# A nanobody against the charged helices of TssQ

The site on this TssQ family lipoprotein, a protein of Betaproteobacteria associated with type VI secretion, poses a problem of mixed chemistry. Acidic and basic side chains sit among nonpolar ones on its helices and adjoining loops. A binder has to cover the greasy patches while finding partners for the charges it shields from water.

The target sequence is: MTACATPIMRDAGLDRFALRKAEKDLSLGIRAYEDGDYRNSTRLLQSALAAELFLTSDKVAAHKYLAFMYCAQSREKACRDEFRKVLDLNPDFQLTPAESGHPSWGPVFKSLK

The starting nanobody is: QVQLVESGGGLVQAEGSLRLSCLVSGDIESFIIWGWYRQAPGKQREFVARILVAGHISYADSVRGRFTISKDNSKKTLYLQMGSLQPEDTAVYYCRLDDDGEYWGQGTQVTVSS

Folding the sequences together gives this model.
């Protein structure tokens, strides 16, 4: 019986309307990923996670995009670890058909069951 | 300079539907978060739905499955399709867009009668 079983986060985090840093970092990290700027994308996605994203679906997105970049950079163990975090957060998570067919990360995700 | 104007609110019966619009006076694609919030009388303003870059969408648990957020860049408009409305959805609904700063609309009243 640790008290840690109860979520401590308030719904909107530290300040419901001013705490948009985590969500801004997430969105900017996704943009950097789309632009091919993996260094800044990784930094921003990690910052978003460290600022404690409010929604589980946002945490899943952050870990998913980290996995994509690690796999694209041939860092398979890191890629697999991030996908495992995705599945820990949402055991029913599935990649979209377009994502699942990608040769860099599709096989890695499928290997995790 | 950037102005957000909500419309589409009104009085609706429970289980009814409404579609809210938020017209953006500037370049809607220059933002990084597009969202809807609401504030019922005597309560804190709360998150309803948002779109992030690359189309990642998130919903508050209370509206998941009933509300749909979307945007149409050519019409410079953010939408909230609200279905299966209940009296507890009664609130002023605000659109909010973020870039370096944040921008809010004036709000549109949604009232759901039982």
């Amino acid at each position: 019986m640790t008290a840690c079983a109860t979520p401590i986060m308030r719904d909107a985090g530290l300040d419901r309307f001013a705490l948009r840093k985590a969500e801004k970092d997430l969105s900017l990290g996704i943009r950097a990923y789309e632009d091919g700027d993996y260094r800044n994308s990784t930094r921003l996605l990690q910052s978003a996670l460290a600022a404690e994203l409010f929604l589980t679906s946002d945490k899943v997105a952050a870990h998913k995009y980290l996995a994509f970049m690690y796999c694209a950079q041939s860092r398979e163990k890191a890629c697999r670890d991030e996908f495992r975090k995705v599945l820990d957060l949402n055991p029913d998570f599935q990649l979209t058909p377009a994502e699942s067919g990608h040769p860099s990360w599709g096989p890695v995700f499928k290997s995790l069951k | 300079q950037v102005q957000l104007v909500e419309s589409g609110g009104g009085l609706v019966q429970a289980e009814g539907s409404l579609r809210l619009s938020c017209l953006v006076s500037g370049d809607i694609e220059s933002f990084i978060i597009w969202g809807w919030y609401r504030q019922a009388p005597g309560k804190q303003r709360e998150f309803v739905a948002r779109i992030l870059v690359a189309g990642h969408i998130s919903y508050a648990d209370s509206v998941r499955g009933r509300f749909t957020i979307s945007k149409d860049n050519s019409k410079k408009t953010l939408y909230l399709q609200m279905g299966s409305l209940q009296p507890e959805d009664t609130a002023v609904y605000y659109c909010r867009l973020d870039d370096d700063g944040e921008y809010w609309g004036q709000g549109t009243q949604v009232t759901v009668s039982s």

All structures here are models, so every effect on binding is a prediction rather than a measurement. Residues are numbered sequentially along each chain, without an antibody numbering scheme. Every mutation is made in the binder, and each design is compared with the working design, the best one so far.

## Charged and polar contacts of the binding loops

How does a design with lysine in place of Ser58 and leucine in place of Arg96 bind, compared with the starting nanobody?

It is predicted to bind more weakly and is set aside. Ser58, in CDR2, hydrogen-bonds to the target's Ser57 and Asp58, while Arg96, in CDR3, lies against the like-charged target Arg20. Removing that repulsion looks attractive, but the variant has no reliable pose, and the two effects cannot be separated.

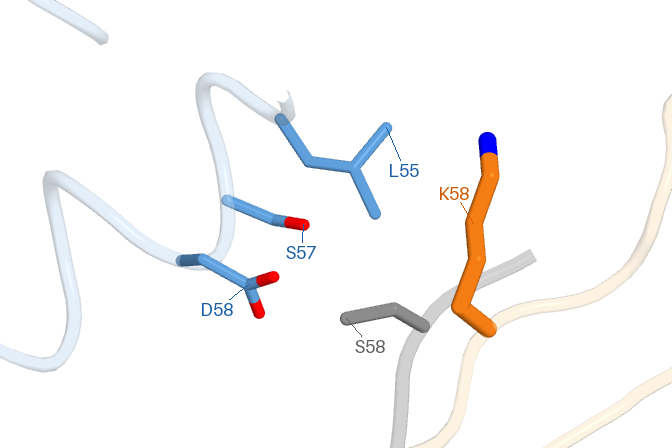
Lysine in place of Ser58 near target Leu55, Ser57 and Asp58, with the old side chain gray, the new one orange and target residues blue. Only one of the repeated predictions is pictured each time, with dashes for its possible hydrogen bonds; the text counts only contacts that most of the models share.

Is a design with isoleucine in place of Phe31, lysine in place of Arg50 and tyrosine in place of Leu52 better, worse or tied?

Far better, by prediction, and it becomes the working design. The pose shifts, and CDR2 position 50 trades a salt bridge with target Glu23 for one with Asp58. Tyr52 keeps leucine's contacts with target Leu26 and Ser27, adds Glu23 and Asp58, and hydrogen-bonds to Asp58. A ring tipped with a hydroxyl plausibly suits this partly greasy, partly acidic surface. In CDR1, position 31 loses its backbone hydrogen bond to target Arg31. The gain belongs to the three mutations together.

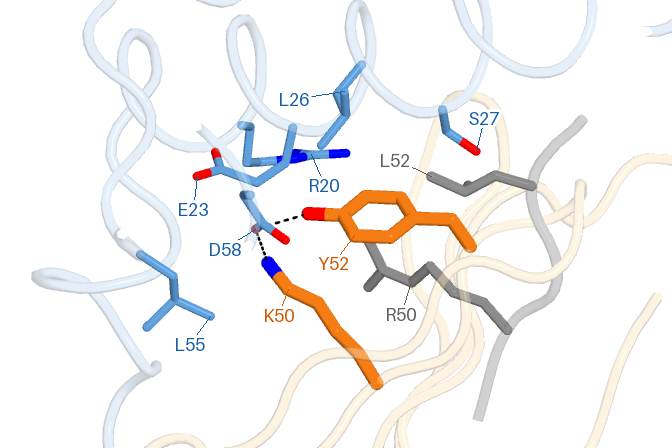
Tyrosine in place of Leu52 and lysine in place of Arg50, with target Glu23, Leu26, Ser27 and Asp58.

In which direction does binding move with lysine in place of Arg96?

Upward: predicted binding improves, and the lysine is carried forward. In the shifted pose Arg96 has no steady partner, whereas lysine hydrogen-bonds to the backbone of target Phe17. That new bond may explain the gain, although binder Val53 loses a backbone hydrogen bond to target Ser27.

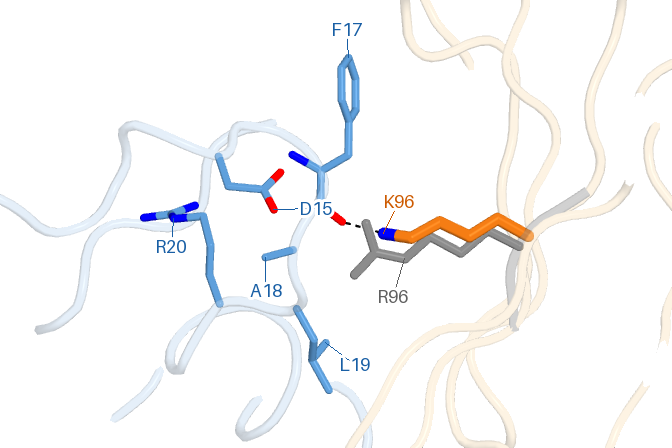
Lysine in place of Arg96, with target Phe17, Ala18, Leu19 and Arg20.

Should we expect arginine in place of Ser58 to leave binding intact, or change it?

Expect a large change for the worse. Serine hydrogen-bonds to target Ser57 and Asp58, and the arginine variant cannot be placed with confidence. A positive charge beside an aspartate seems sensible, but arginine is probably too long for a spot that serine already reaches.

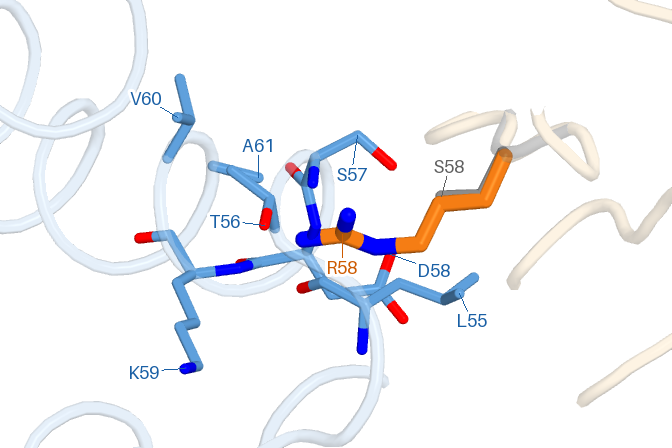
Arginine in place of Ser58, laid onto the earlier pose near target Leu55, Ser57 and Asp58.

## CDR1 and CDR2 along the Glu23 helix

What happens to affinity with valine in place of Ile33 and leucine in place of Lys50?

Predicted affinity falls steeply, and no dependable pose emerges. Ile33, in CDR1, rests against target Glu23, and valine shortens its reach. Leucine cannot replace Lys50's salt bridge to target Asp58. Either change could be responsible.

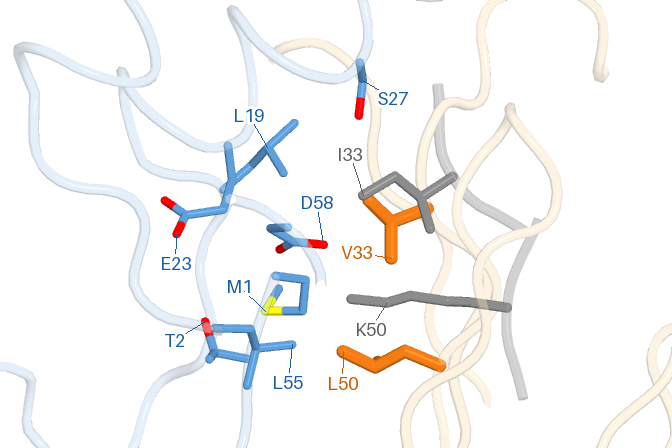
Valine in place of Ile33 and leucine in place of Lys50, with target Leu19, Glu23 and Asp58.

How does binding compare with valine in place of Ile32, leucine in place of Val53 and glutamate in place of Asp99?

It is modeled as weaker than in the working design. Position 32 keeps its backbone hydrogen bond to target Ser27, but its packing moves from Lys24 and Ser27 to Leu19. Leu53 still lies against target Arg31 and adds a backbone bond to Ser27, while position 99 only grazes target Leu19 either way. Binder Ser58 loses its bond to target Ser57, so even conservative mutations may disturb contacts elsewhere.

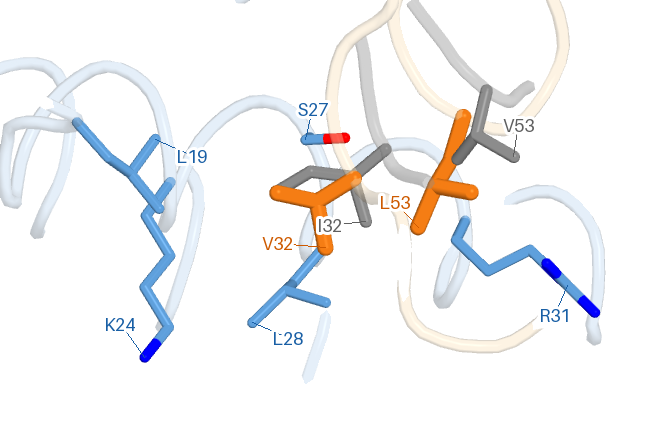
Valine in place of Ile32 and leucine in place of Val53, with target Leu19, Lys24, Ser27 and Arg31.

Is histidine in place of Tyr52 better, worse or a tie?

Far worse, the prediction says, with the binder's position left uncertain. Histidine is aromatic and can form hydrogen bonds, but it is probably too short to cover target Glu23, Leu26 and Ser27 while reaching Asp58 as tyrosine does.

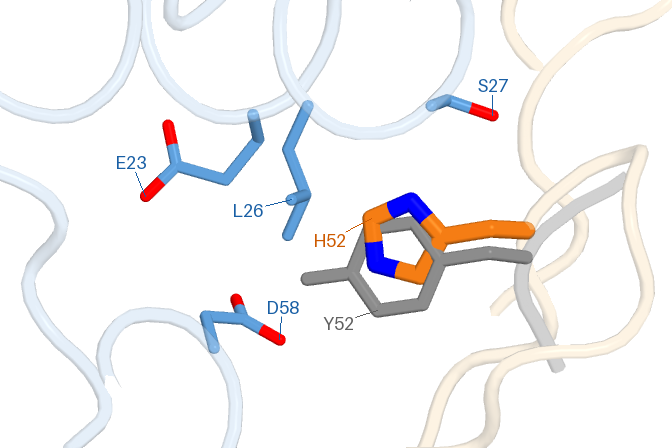
Histidine in place of Tyr52, with target Glu23, Leu26, Ser27 and Asp58.

## The surroundings of Asp58 and Leu19 on the target

Which way does binding go with asparagine in place of Ser58?

Sharply downward in the model, which settles on no pose. Asparagine is neutral and polar like serine, but its larger amide may not fit the geometry of the bonds to target Ser57 and Asp58.

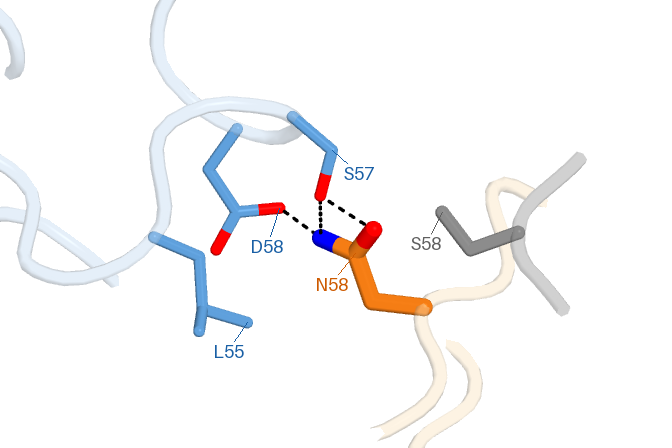
Asparagine in place of Ser58, with target Leu55, Ser57 and Asp58.

Should glutamate in place of Ser58 preserve binding, or alter it?

It is expected to alter it greatly, for the worse, again without a trustworthy pose. Glutamate would bring a negative charge toward target Asp58. Since positive, neutral and negative replacements all fare badly, their greater size is the simplest shared explanation.

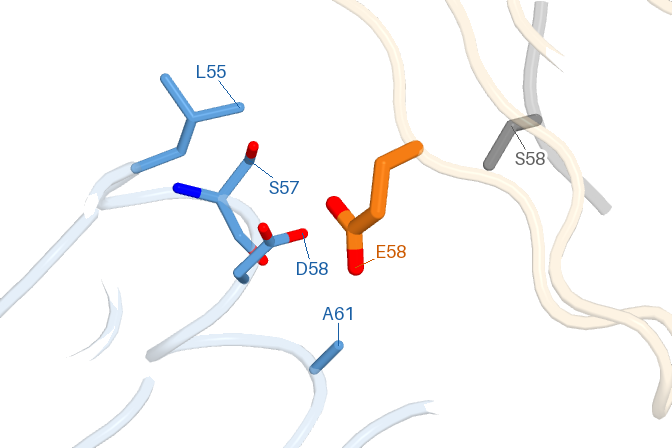
Glutamate in place of Ser58, with target Leu55, Ser57, Asp58 and Ala61.

What happens to affinity with asparagine in place of Asp99 and aspartate in place of Glu102?

Computed affinity holds about steady, and the working design stays. Before and after, these CDR3 positions merely brush the target, 99 at Leu19 and 102 at Phe17 and Ala18. Modest changes at such a fringe seem to matter little.

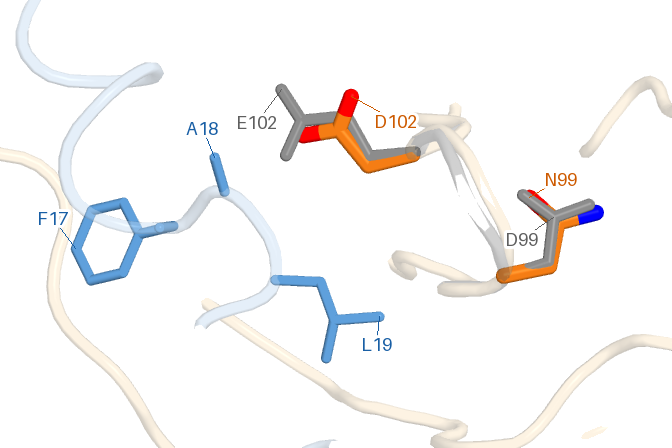
Asparagine in place of Asp99 and aspartate in place of Glu102 near target Phe17, Ala18 and Leu19, with the old binder laid onto the new pose.

How does a design bind with asparagine in place of both Tyr52 and Ser58, and glutamate in place of Asp99?

It is predicted to bind far more weakly, in no well-defined orientation. The design replaces the tyrosine and serine that hydrogen-bond to target Asp58, and the mutation at 58 is already damaging alone. The part played by the peripheral position 99 cannot be judged.

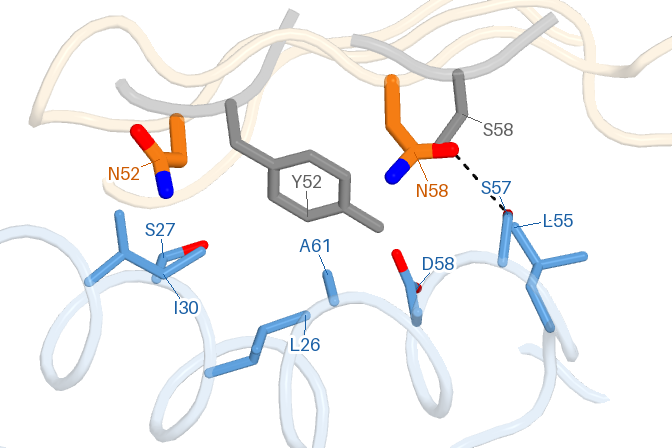
Asparagine in place of Tyr52 and Ser58, with target Leu26, Ser27, Ser57 and Asp58.

Does histidine in place of Ile33 come out better, worse or tied?

Much worse in the prediction, and the pose is unresolved. Histidine might seem a good partner for target Glu23, but isoleucine's contact there is one of packing. A flat, polar ring may substitute poorly for that branched hydrocarbon.

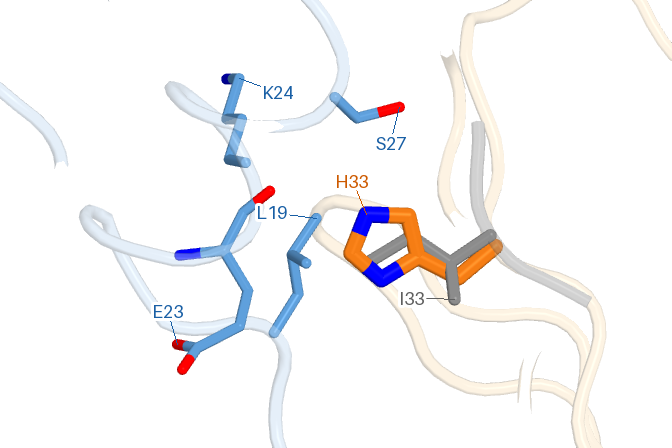
Histidine in place of Ile33, laid onto the earlier pose near target Leu19, Glu23, Lys24 and Ser27.

In which direction does threonine in place of Tyr52 move binding?

Downward: modeled binding deteriorates greatly, and the complex becomes uncertain. Threonine keeps a hydroxyl but holds it near the backbone, presumably too far from target Asp58, and has no ring to lay over Leu26.

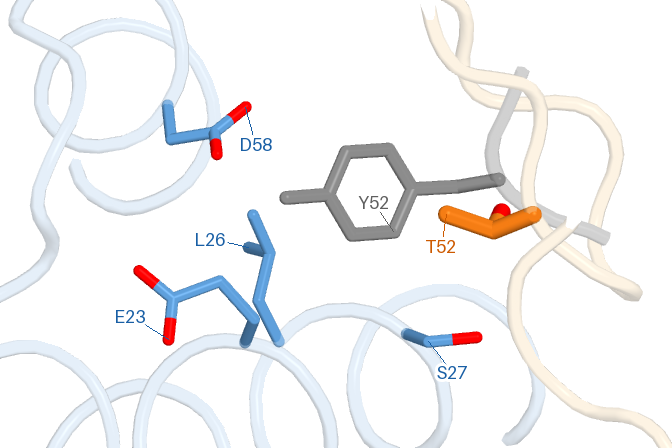
Threonine in place of Tyr52, with target Glu23, Leu26, Ser27 and Asp58.

## CDR2 between the target's Arg31 and Asp58

Should we expect binding to stay intact with tryptophan in place of Ala54 and Glu102, and glutamine in place of Asp100?

Expect it to change, much for the worse, with no credible pose. Ala54 sits against target Ile30 and Arg31, where tryptophan may not fit. Glutamine gives up Asp100's salt bridge with target Lys24, and the other tryptophan adds bulk at the fringe. No one mutation can be singled out.

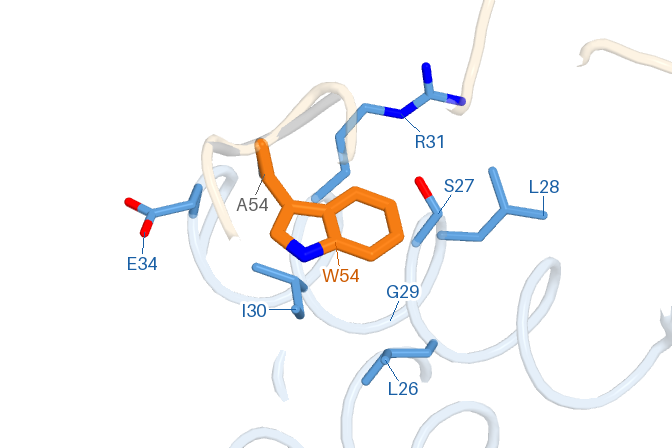
Tryptophan in place of Ala54, laid onto the earlier pose near target Ile30, Arg31 and Glu34.

What happens to affinity with glutamine in place of Ala54?

Predicted affinity drops a long way. Glutamine gains a hydrogen bond to target Ser27 and still touches Ile30, but no longer Arg31. Binder Ile32 loses its backbone bond to Ser27, and binder Val53 and Arg45 lose their packing on target Arg31 and Phe17, respectively. The longer side chain appears to win a local bond by unseating other parts of the binder.

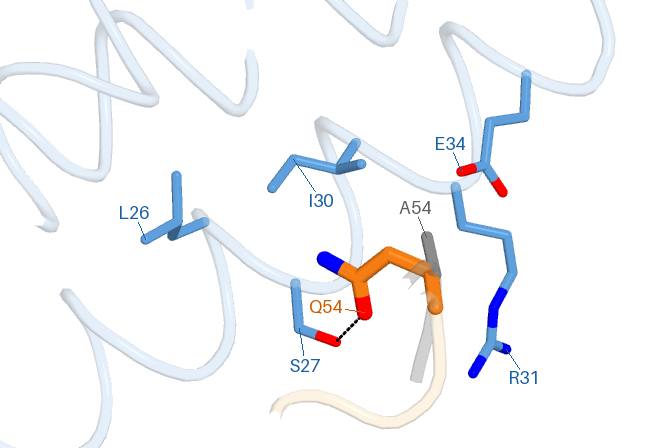
Glutamine in place of Ala54, with target Ser27, Ile30 and Arg31.

How does binding compare with arginine in place of Lys50?

It is predicted to be about the same, so lysine stays. Both residues form the salt bridge with target Asp58. The pose shifts, gaining backbone bonds to target Ser27 and Lys24 but losing framework packing on Phe17. Either positive side chain seems to serve, which suggests that the earlier three-mutation gain owes little to lysine itself.

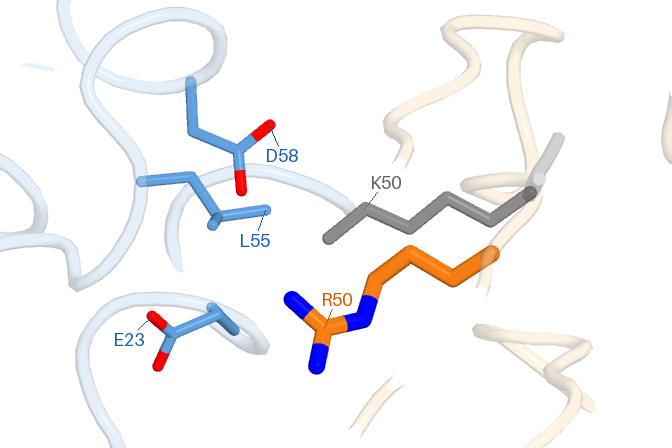
Arginine in place of Lys50, with target Glu23, Leu55 and Asp58.

Is glycine in place of Tyr52 better, worse or a tie?

Far worse, as computed, and no convincing pose is found. Glycine offers neither tyrosine's packing surface nor its hydroxyl for target Asp58, and it may also loosen CDR2.

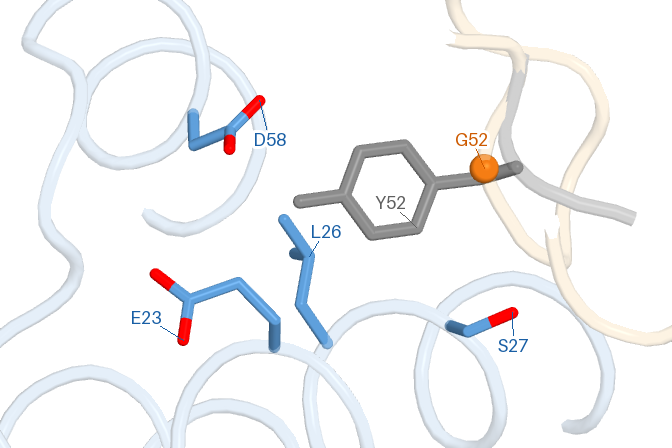
Glycine in place of Tyr52, laid onto the earlier pose near target Glu23, Leu26, Ser27 and Asp58.

Which way does binding go with isoleucine in place of Glu29 and aspartate in place of Val53?

Upward: predicted binding improves, and both mutations enter the working design. Where valine only leans on target Arg31, aspartate forms a salt bridge and a backbone hydrogen bond with it. Binder Lys96 also gains packing on target Phe17. Position 29, in CDR1, has no lasting contact before or after, so the charge pair is the likelier cause, though it is not tested alone.

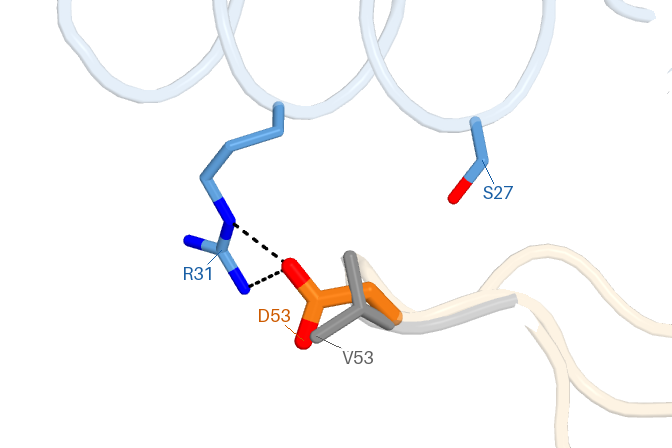
Aspartate in place of Val53, with target Ser27 and Arg31.

Should serine in place of Ile32, threonine in place of Tyr52 and asparagine in place of His56 leave binding intact, or change it?

They are predicted to change it, far for the worse, leaving the pose in doubt. Ile32 covers target Leu19 and Lys24, and His56 lies against target Ile30 and Ala61 while hydrogen-bonding to Asp58. All three replacements are smaller, but threonine at 52 is harmful alone, so little can be concluded about the others.

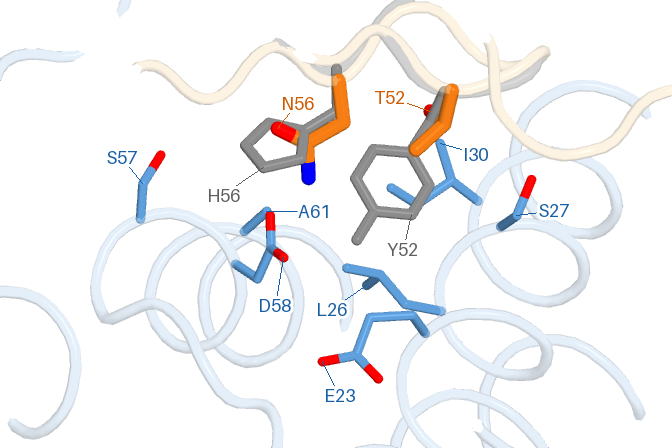
Threonine in place of Tyr52 and asparagine in place of His56, laid onto the earlier pose near target Leu26, Ile30, Asp58 and Ala61.

## The whole interface

The best design overall carries Ile29, Ile31, Lys50, Tyr52, Asp53 and Lys96. It is predicted to bind far better than the starting nanobody, with a confidently modeled interface.

Its sequence is: QVQLVESGGGLVQAEGSLRLSCLVSGDIISIIIWGWYRQAPGKQREFVAKIYDAGHISYADSVRGRFTISKDNSKKTLYLQMGSLQPEDTAVYYCKLDDDGEYWGQGTQVTVSS

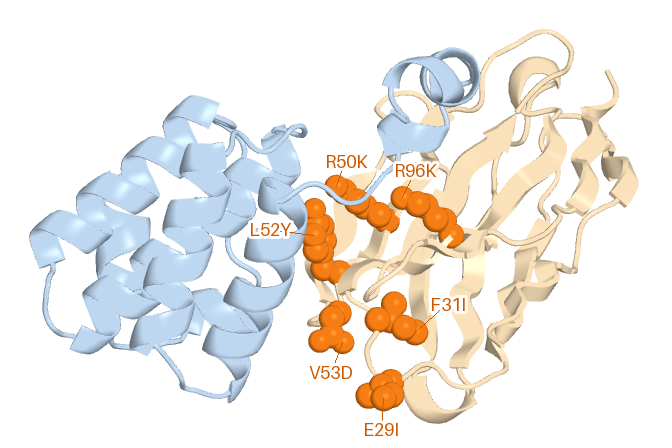
The final complex, with the target pale blue, the binder pale orange and side chains that differ from the start as orange spheres.

The predictions favor a binder whose CDR2 surrounds target Asp58, with lysine or arginine at 50 and hydrogen bonds from Tyr52, His56 and Ser58. Position 52 needs tyrosine's reach across the neighboring helix, while positions 54 and 58 do best kept small, as alanine and serine. Aspartate at 53 appears to suit target Arg31.

Beyond CDR2, the models favor isoleucines at 32 and 33 against target Leu19, Glu23 and Lys24. Lysine at 96 bonds to the backbone of target Phe17, whose side is covered by framework Tyr37, Arg45 and Trp104, and framework Phe47 meets target Leu55. Positions 99 and 102 tolerate modest changes. The predictions argue against shrinking Tyr52, enlarging Ala54 or Ser58, and putting histidine at 33, even when the replacement seems to offer a new bond.